Student: The target is a bacterial macro domain-containing protein: MSATIADITTLDVDAIVNAANESLAPGGGVCGAIHRAAGPELARACRECAPCPAGEARITPGYRLPAQYVIHAVGPVWRGGASGEPELLSSAYRTSMRLAAEHGLRSVAFPAISAGIFGYPLSDATRIAVDSVKAALERGTSISSVVFACFSDEVLAAYRAAGVTG

The starting minibinder is: SAERRFERGLRRFERAFRRELPDIPEADAILEEYKRRFERHYREEERHGLPFVPMEGDIQQLISAGRDILAQ

The two are predicted to dock like this:
């Protein structure tokens, strides 16, 4: 596992993960950037597999992205922590890793799911991300490379604090 | 301009929020927290050339969460 400042839409990995909403519609932020870079066929493919409840994920082609696939993972909106948010966030990572493995993929890049406008506290969200991805890697998988793509130093520092050294 | 699109999106969000949730101090606090998130993300993403605009799918999920918070 590694963490780096990067625009996830430019990464040459087998799949990038989209921090999606439940309708799988183009959103703001990273979601908007992914849709813009992939082109309009991405939104059409998303409509074919929507809705996607929090904790679940869907996979589509990457279209005009360098990545071969996009995994649309839906994390929870933060409600204070007593509404099952930790398990929903963990499930979004676990399901993403499962879909990537089912497709024989070797490399995956993640954004900080739910930690933007969905409001998951950043330190908690990155710890869940690291723990969930580590557990998925330990189960034996085709995936040999996971990158946490960070758009800011604050996000990178949170992954460092969660134990990501690469 | 990106700023004008962001401001329109923020106003659209605030109007939707006020339609769906009661006009009480607890809801005001939730709205102000959401507005801070939108503003922070606009500033961060504009700095990186990725202008953020509040979008309908995200707006509806935030409002749904706001209702759940008030019910706690």
């Amino acid at each position: 596992m590694s963490a780096t400042i990067a625009d996830i839409t430019t990464l040459d990995v087998d799949a990038i993960v989209n921090a999606a909403n439940e309708s799988l519609a183009p959103g703001g932020g990273v979601c908007g950037a992914i849709h813009r870079a992939a082109g309009p066929e991405l939104a059409r493919a998303c409509r074919e597999c929507a809705p996607c409840p929090a904790g679940e994920a869907r996979i589509t082609p990457g279209y005009r992205l360098p990545a071969q696939y996009v995994i649309h993972a839906v994390g929870p909106v933060w409600r204070g922590g007593a509404s099952g948010e930790p398990e929903l966030l963990s499930s979004a990572y676990r399901t993403s890793m499962r879909l990537a493995a089912e497709h024989g993929l070797r490399s995956v890049a993640f954004p900080a799911i739910s930690a933007g406008i969905f409001g998951y506290p950043l330190s908690d969200a990155t710890r869940i991300a690291v723990d969930s991805v580590k557990a998925a890697l330990e189960r034996g998988t085709s995936i040999s490379s996971v990158v946490f793509a960070c758009f800011s130093d604050e996000v990178l520092a949170a992954y460092r604090a969660a134990g990501v050294t690469g | 301009s990106a700023e004008r699109r962001f401001e329109r999106g923020l106003r659209r969000f605030e109007r939707a929020f006020r339609r769906e949730l009661p006009d009480i101090p607890e809801a005001d606090a939730i709205l102000e927290e959401y507005k801070r998130r939108f503003e922070r993300h606009y500033r961060e993403e504009e700095r990186h050339g990725l202008p953020f605009v509040p979008m309908e799918g995200d707006i509806q999920q935030l409002i749904s969460a706001g209702r759940d918070i008030l019910a706690q």

Every structure and binding outcome here is computed rather than measured.

What does the binder substitution I69V do?

Tutor: Ile69 rests against target Arg79. Shortening it is predicted to be neutral. Valine reaches the same arginine, and the starting design remains the running best.

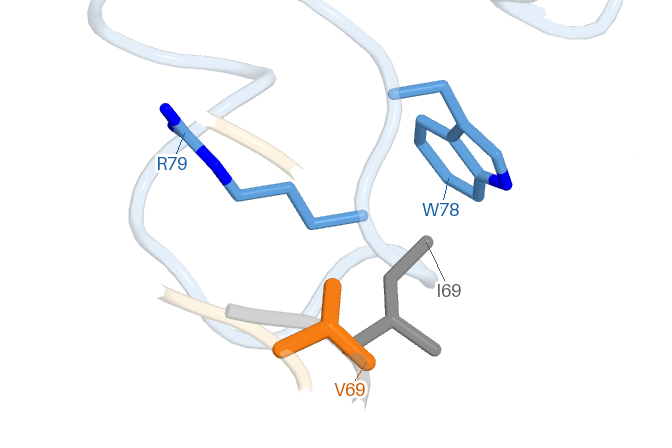
I69V beside target Trp78 and Arg79, with the old side chain gray, the new one orange and target residues blue. Each close-up shows one of several predicted models, with close polar atoms joined by dashes; the text follows the consensus of the predictions, so the two can differ.

Student: How about E44Q/D58E/L62K?

Tutor: Glu44 touches target Phe151, Asp58 hydrogen-bonds to target Asn21 and Gly28, and both Asp58 and Leu62 meet target Ile117. Predicted binding is much weaker. No reliable docking emerges; placing lysine's charge against a hydrophobic residue may contribute, as may lengthening Asp58.

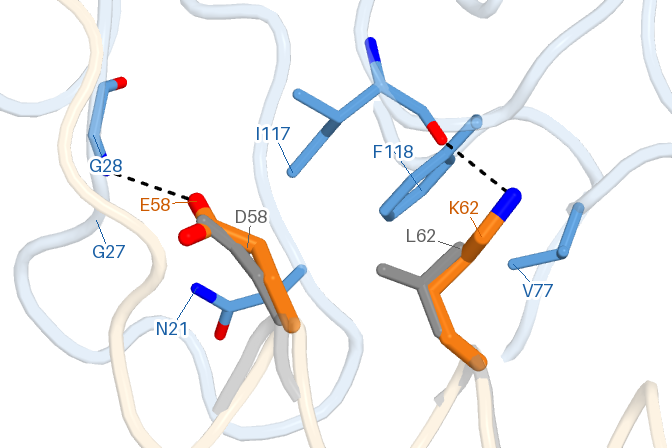
D58E/L62K near target Asn21, Gly28 and Ile117.

Student: And R37S/L50A/Q61E?

Tutor: Arg37 hydrogen-bonds to the target's Ile117 backbone, Leu50 grazes its Ala33, and Gln61 lies against its Asn21, Glu22 and Phe118. This round is expected to reduce affinity. Ser37 and Ala50 make no lasting contact, while Glu61 stays beside target Glu22, which probably repels it.

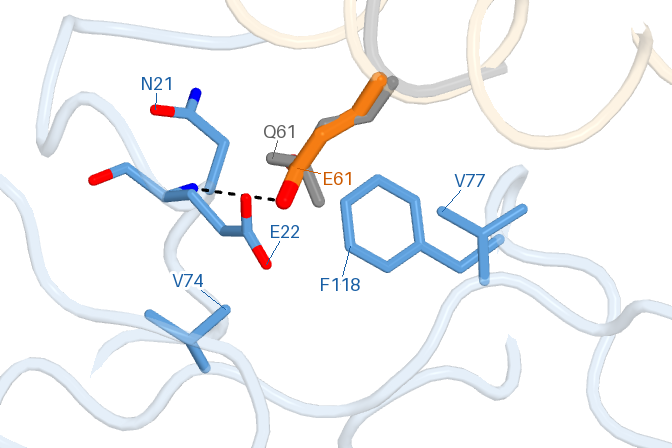
Q61E among target Asn21, Glu22 and Phe118.

Student: What happens with F38V/E44Q/E45H?

Tutor: In helix 2, Phe38 meets target Ile117, Glu44 meets target Phe151, and Glu45 brushes target Gly29 and Val30. Predicted binding is about the same, so nothing carries forward. Val38 and Gln44 keep their partners, perhaps explaining the tolerance. Gln44 adds a hydrogen bond to target Glu154 and His45 reaches Phe151, without net benefit.

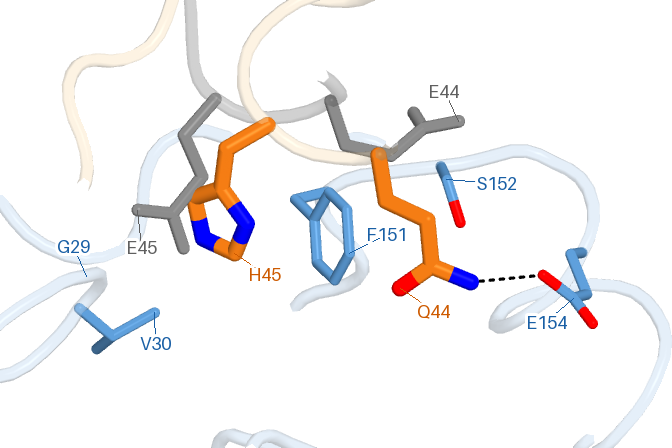
E44Q/E45H near target Phe151 and Glu154.

Student: What about E44L/M55N/Q72W?

Tutor: Glu44 contacts target Phe151, loop residue Met55 covers target Gly27, and Gln72 skims target Arg79 and Ser83. The combination is predicted to be strongly deleterious. Leu44 nearly loses Phe151, Asn55 keeps Gly27, and Trp72 hardly engages. These modest changes don't explain so large a drop.

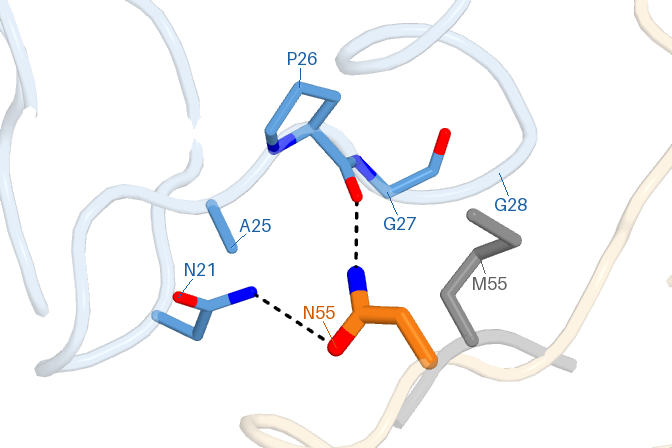
M55N beside target Pro26, Gly27 and Gly28.

Student: How does R37P/E44R/D68S fare?

Tutor: Arg37 and Glu44 engage target Ile117 and Phe151 respectively, and Asp68 forms a salt bridge with target Arg79. Predicted binding is weaker. Pro37 touches Ile117 without the hydrogen bond, Arg44 disengages, and Ser68 loses the bridge. Proline may also distort helix 2.

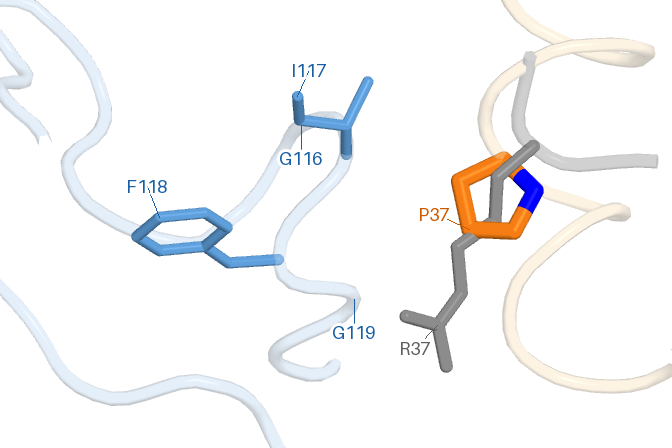
R37P beside target Ile117 and Gly119.

Student: And L62R/I69V?

Tutor: In helix 3, Leu62 sits on target Ile117 and Ile69 on target Arg79. The pair is expected to reduce affinity sharply. The binder has no dependable placement. Since I69V alone appears neutral, Arg62 is the likely cause, suggesting that this hydrophobic spot rejects a long, positive side chain.

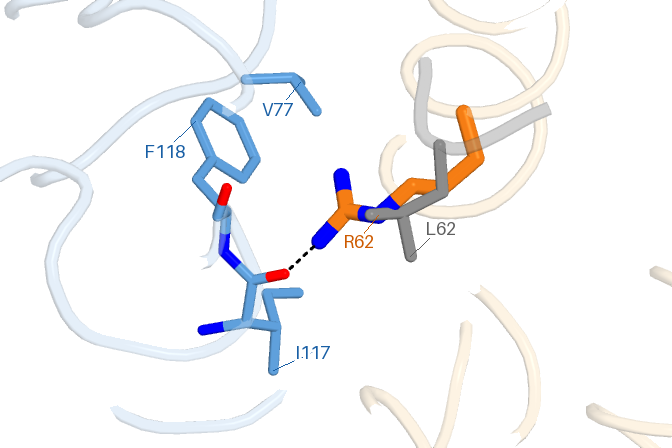
L62R near target Val77, Ile117 and Phe118.

Student: What does D68R do?

Tutor: It reverses the charge of Asp68, the partner of target Arg79. The substitution is predicted to be beneficial and joins the running best. Arg68 bridges to target Glu22 instead. Binder Gly57 gains a backbone hydrogen bond with target Pro26, and binder Arg37 trades the target's Ile117 backbone for that of Trp78. Together these may outweigh binder Asp58's lost bond to target Asn21.

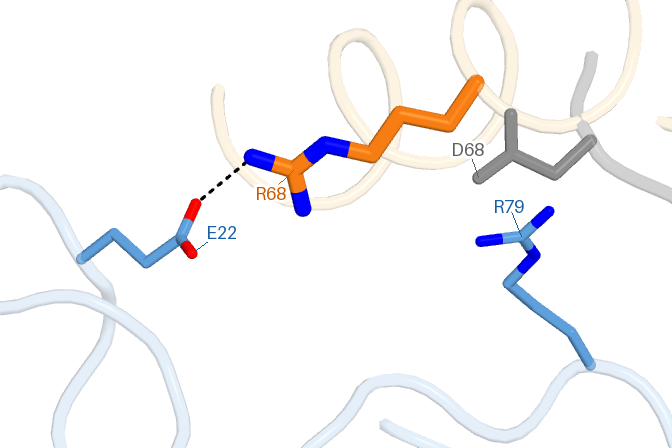
D68R with target Glu22 and Arg79.

Student: What follows from adding R37V/G57H?

Tutor: Arg37 now hydrogen-bonds to the target backbone at Trp78 and Phe118, and Gly57 at Pro26. Predicted binding is far weaker. Val37 touches target Ile117 and His57 finds target Ser23 and Ala25, apparently poor replacements for those backbone bonds.

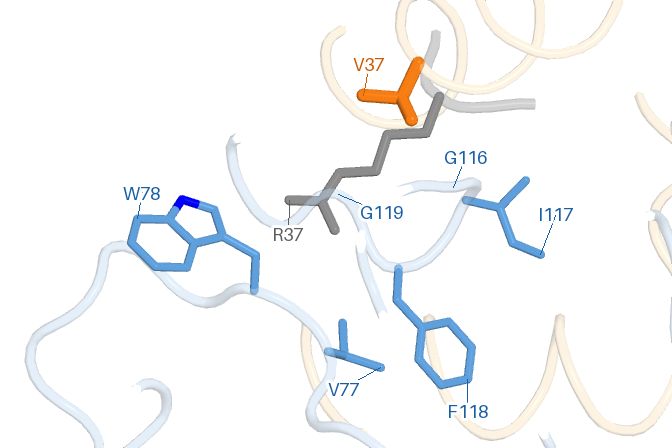
R37V near target Trp78, Ile117 and Phe118.

Student: How about H41E/Q72D?

Tutor: His41 lies against target Gly116 and Ile117, while terminal Gln72 now hydrogen-bonds to target Arg79. This pair is expected to enhance affinity, and both carry forward. Glu41 preserves the packing, and Asp72 forms a salt bridge with Arg79. Giving that arginine an acidic partner again plausibly helps, though neither substitution is tested alone.

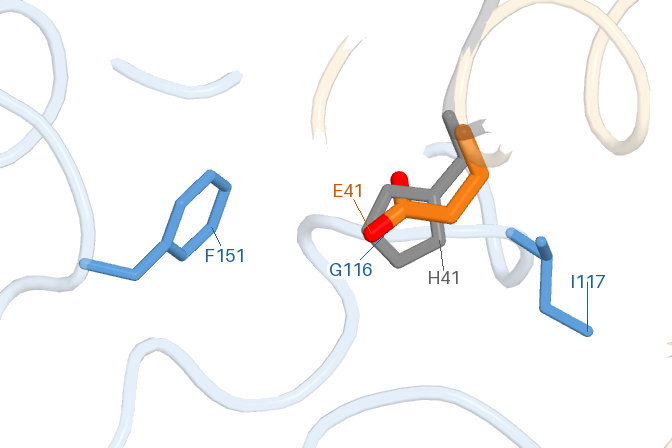
H41E beside target Gly116 and Ile117.

Student: And E45R/F52N/E56L?

Tutor: Loop residue Phe52 nestles against target Gly28, Gly29 and Ile117; Glu45 and Glu56 only graze target Gly29 and Pro26 respectively. The round is predicted to be highly deleterious. The binder shifts, with Arg45 against target Gly29, Val30 and Phe151, and Asn52 and Leu56 largely detached. Losing the ring may matter, since glycines expose backbone that a flat side chain can cover.

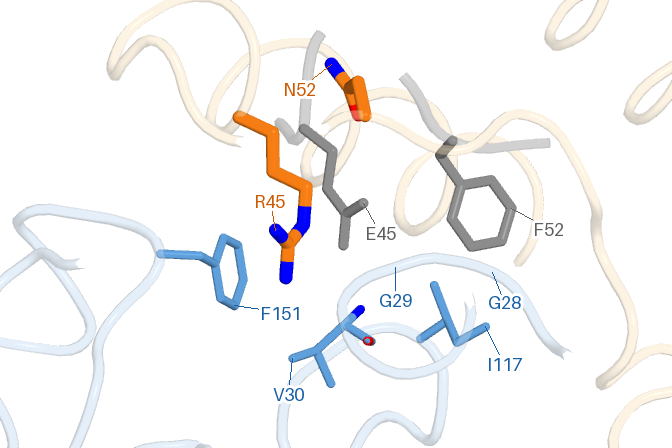
E45R/F52N near target Gly28, Gly29, Ile117 and Phe151.

Student: What about H48N?

Tutor: His48 contacts target Phe151 and Ser152. Predicted binding is essentially unchanged, so the running best stands. Asparagine keeps both contacts, suggesting the ring is dispensable.

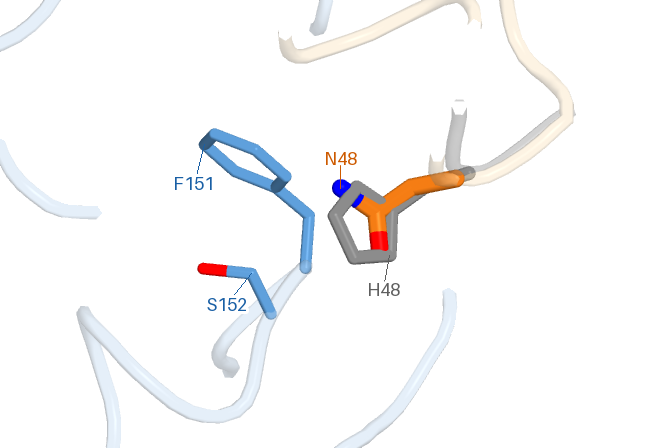
H48N beside target Phe151 and Ser152.

Student: And the combination E45L/H48N/M55E?

Tutor: Glu45 brushes target Gly29, His48 sits as before, and Met55 spans target Pro26 through Gly28. Predicted binding is stronger, and all three enter the running best. Leu45 and binder Leu50 join Asn48 against target Phe151, while Glu55 retains Gly27. With H48N neutral alone, hydrophobic cover for Phe151 is a plausible explanation, though Glu55 could contribute.

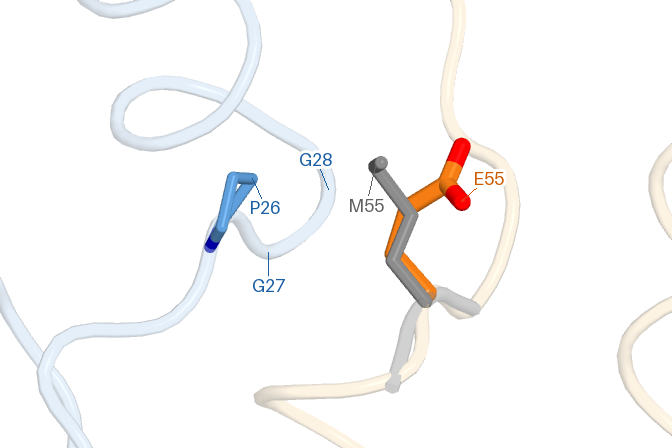
M55E beside target Pro26, Gly27 and Gly28.

Student: How does R37H/N48F/R68A compare?

Tutor: Arg37 bonds to target Trp78 and Phe118, Asn48 meets target Phe151 and Ser152, and Arg68 pairs with target Glu22. These substitutions are expected to reduce affinity. Phe48 reaches target Ile5, Ala6 and Asp7, but that probably cannot offset His37 losing the backbone bonds and Ala68 the salt bridge.

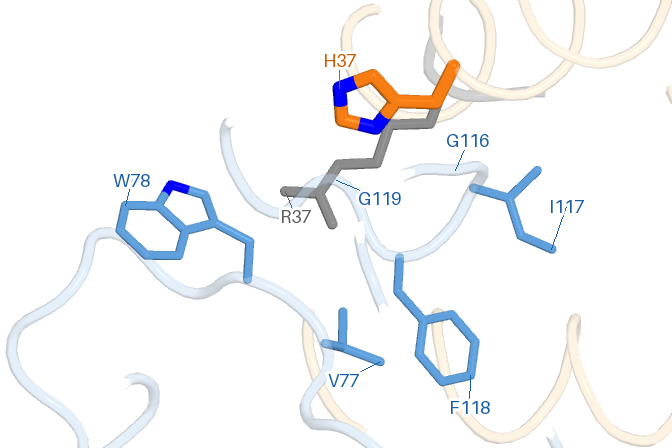
R37H near target Trp78, Ile117 and Phe118.

Student: What happens with F38N?

Tutor: Phe38 leans on target Ile117. With this single substitution, predicted binding is much weaker. Asn38 scarcely reaches Ile117. Valine keeps that contact in an earlier, neutral combination, so hydrophobic character seems to matter more than aromaticity.

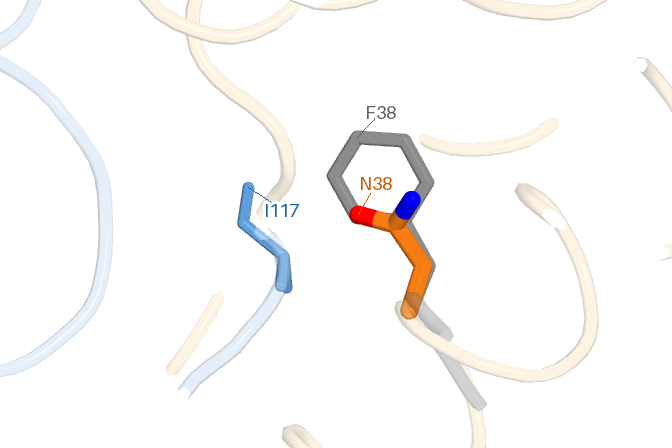
F38N beside target Ile117.

Student: And D72E?

Tutor: Asp72 pairs with target Arg79. Lengthening it is predicted to be neutral, so aspartate stays. Glu72 makes the same salt bridge, suggesting charge counts more than reach.

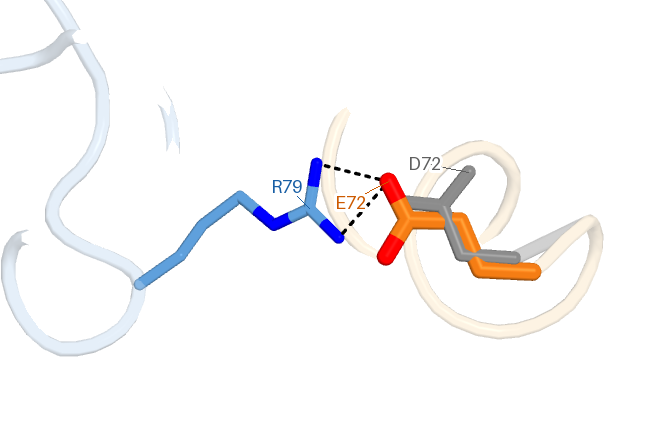
D72E beside target Arg79.

Student: What about E56Y?

Tutor: Glu56 only skims target Pro26. Expected affinity is about the same, and the running best is retained. Tyr56 settles against target Ala25, a contact that seems to add little.

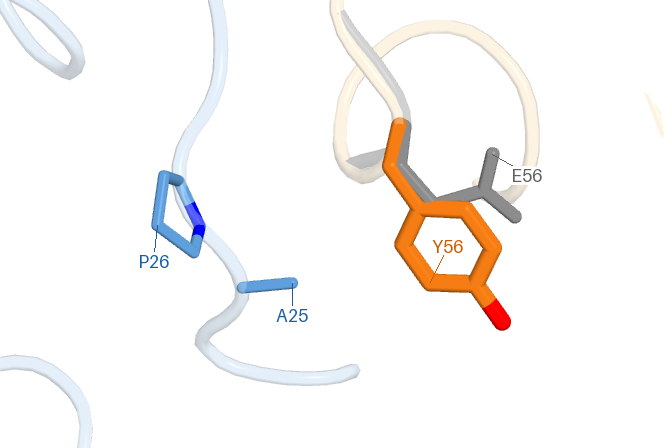
E56Y near target Ala25 and Pro26.

Student: Which design comes out best overall?

Tutor: The one carrying H41E/E45L/H48N/M55E/D68R/Q72D. Its interface is confidently modelled, and its predicted binding is far stronger than the starting design's: SAERRFERGLRRFERAFRRELPDIPEADAILEEYKRRFEREYRELERNGLPFVPEEGDIQQLISAGRRILAD

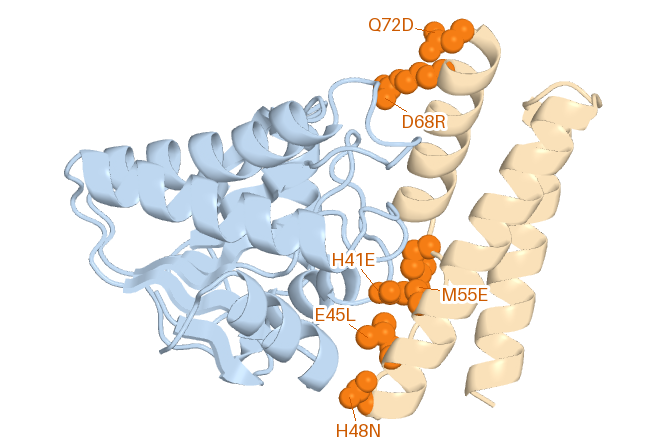
The final complex, with the target pale blue, the binder pale orange and side chains that differ from the start as orange spheres.

Student: What does this target want from a binder?

Tutor: The predictions favor hydrophobic side chains at binder positions 38, 52 and 62, around target Ile117, Val77 and the glycine-rich loop. Leucines at 45 and 50 appear to suit target Phe151, with either histidine or asparagine at 48.

Around that packing, they favor specific polar partners: Arg37 for the target's Trp78 and Phe118 backbone, and Gly57, Asp58 and Gln61 for its Pro26, Gly28 and Glu22 backbone respectively. They also favor complementary charges, with Arg68 facing target Glu22 and either acid at 72 facing target Arg79.

They argue against a small polar residue at 38 and positive charge at 62. More tentatively, because those substitutions come only in groups, they disfavor replacing Arg37, removing the ring at 52 or putting an acid at 61.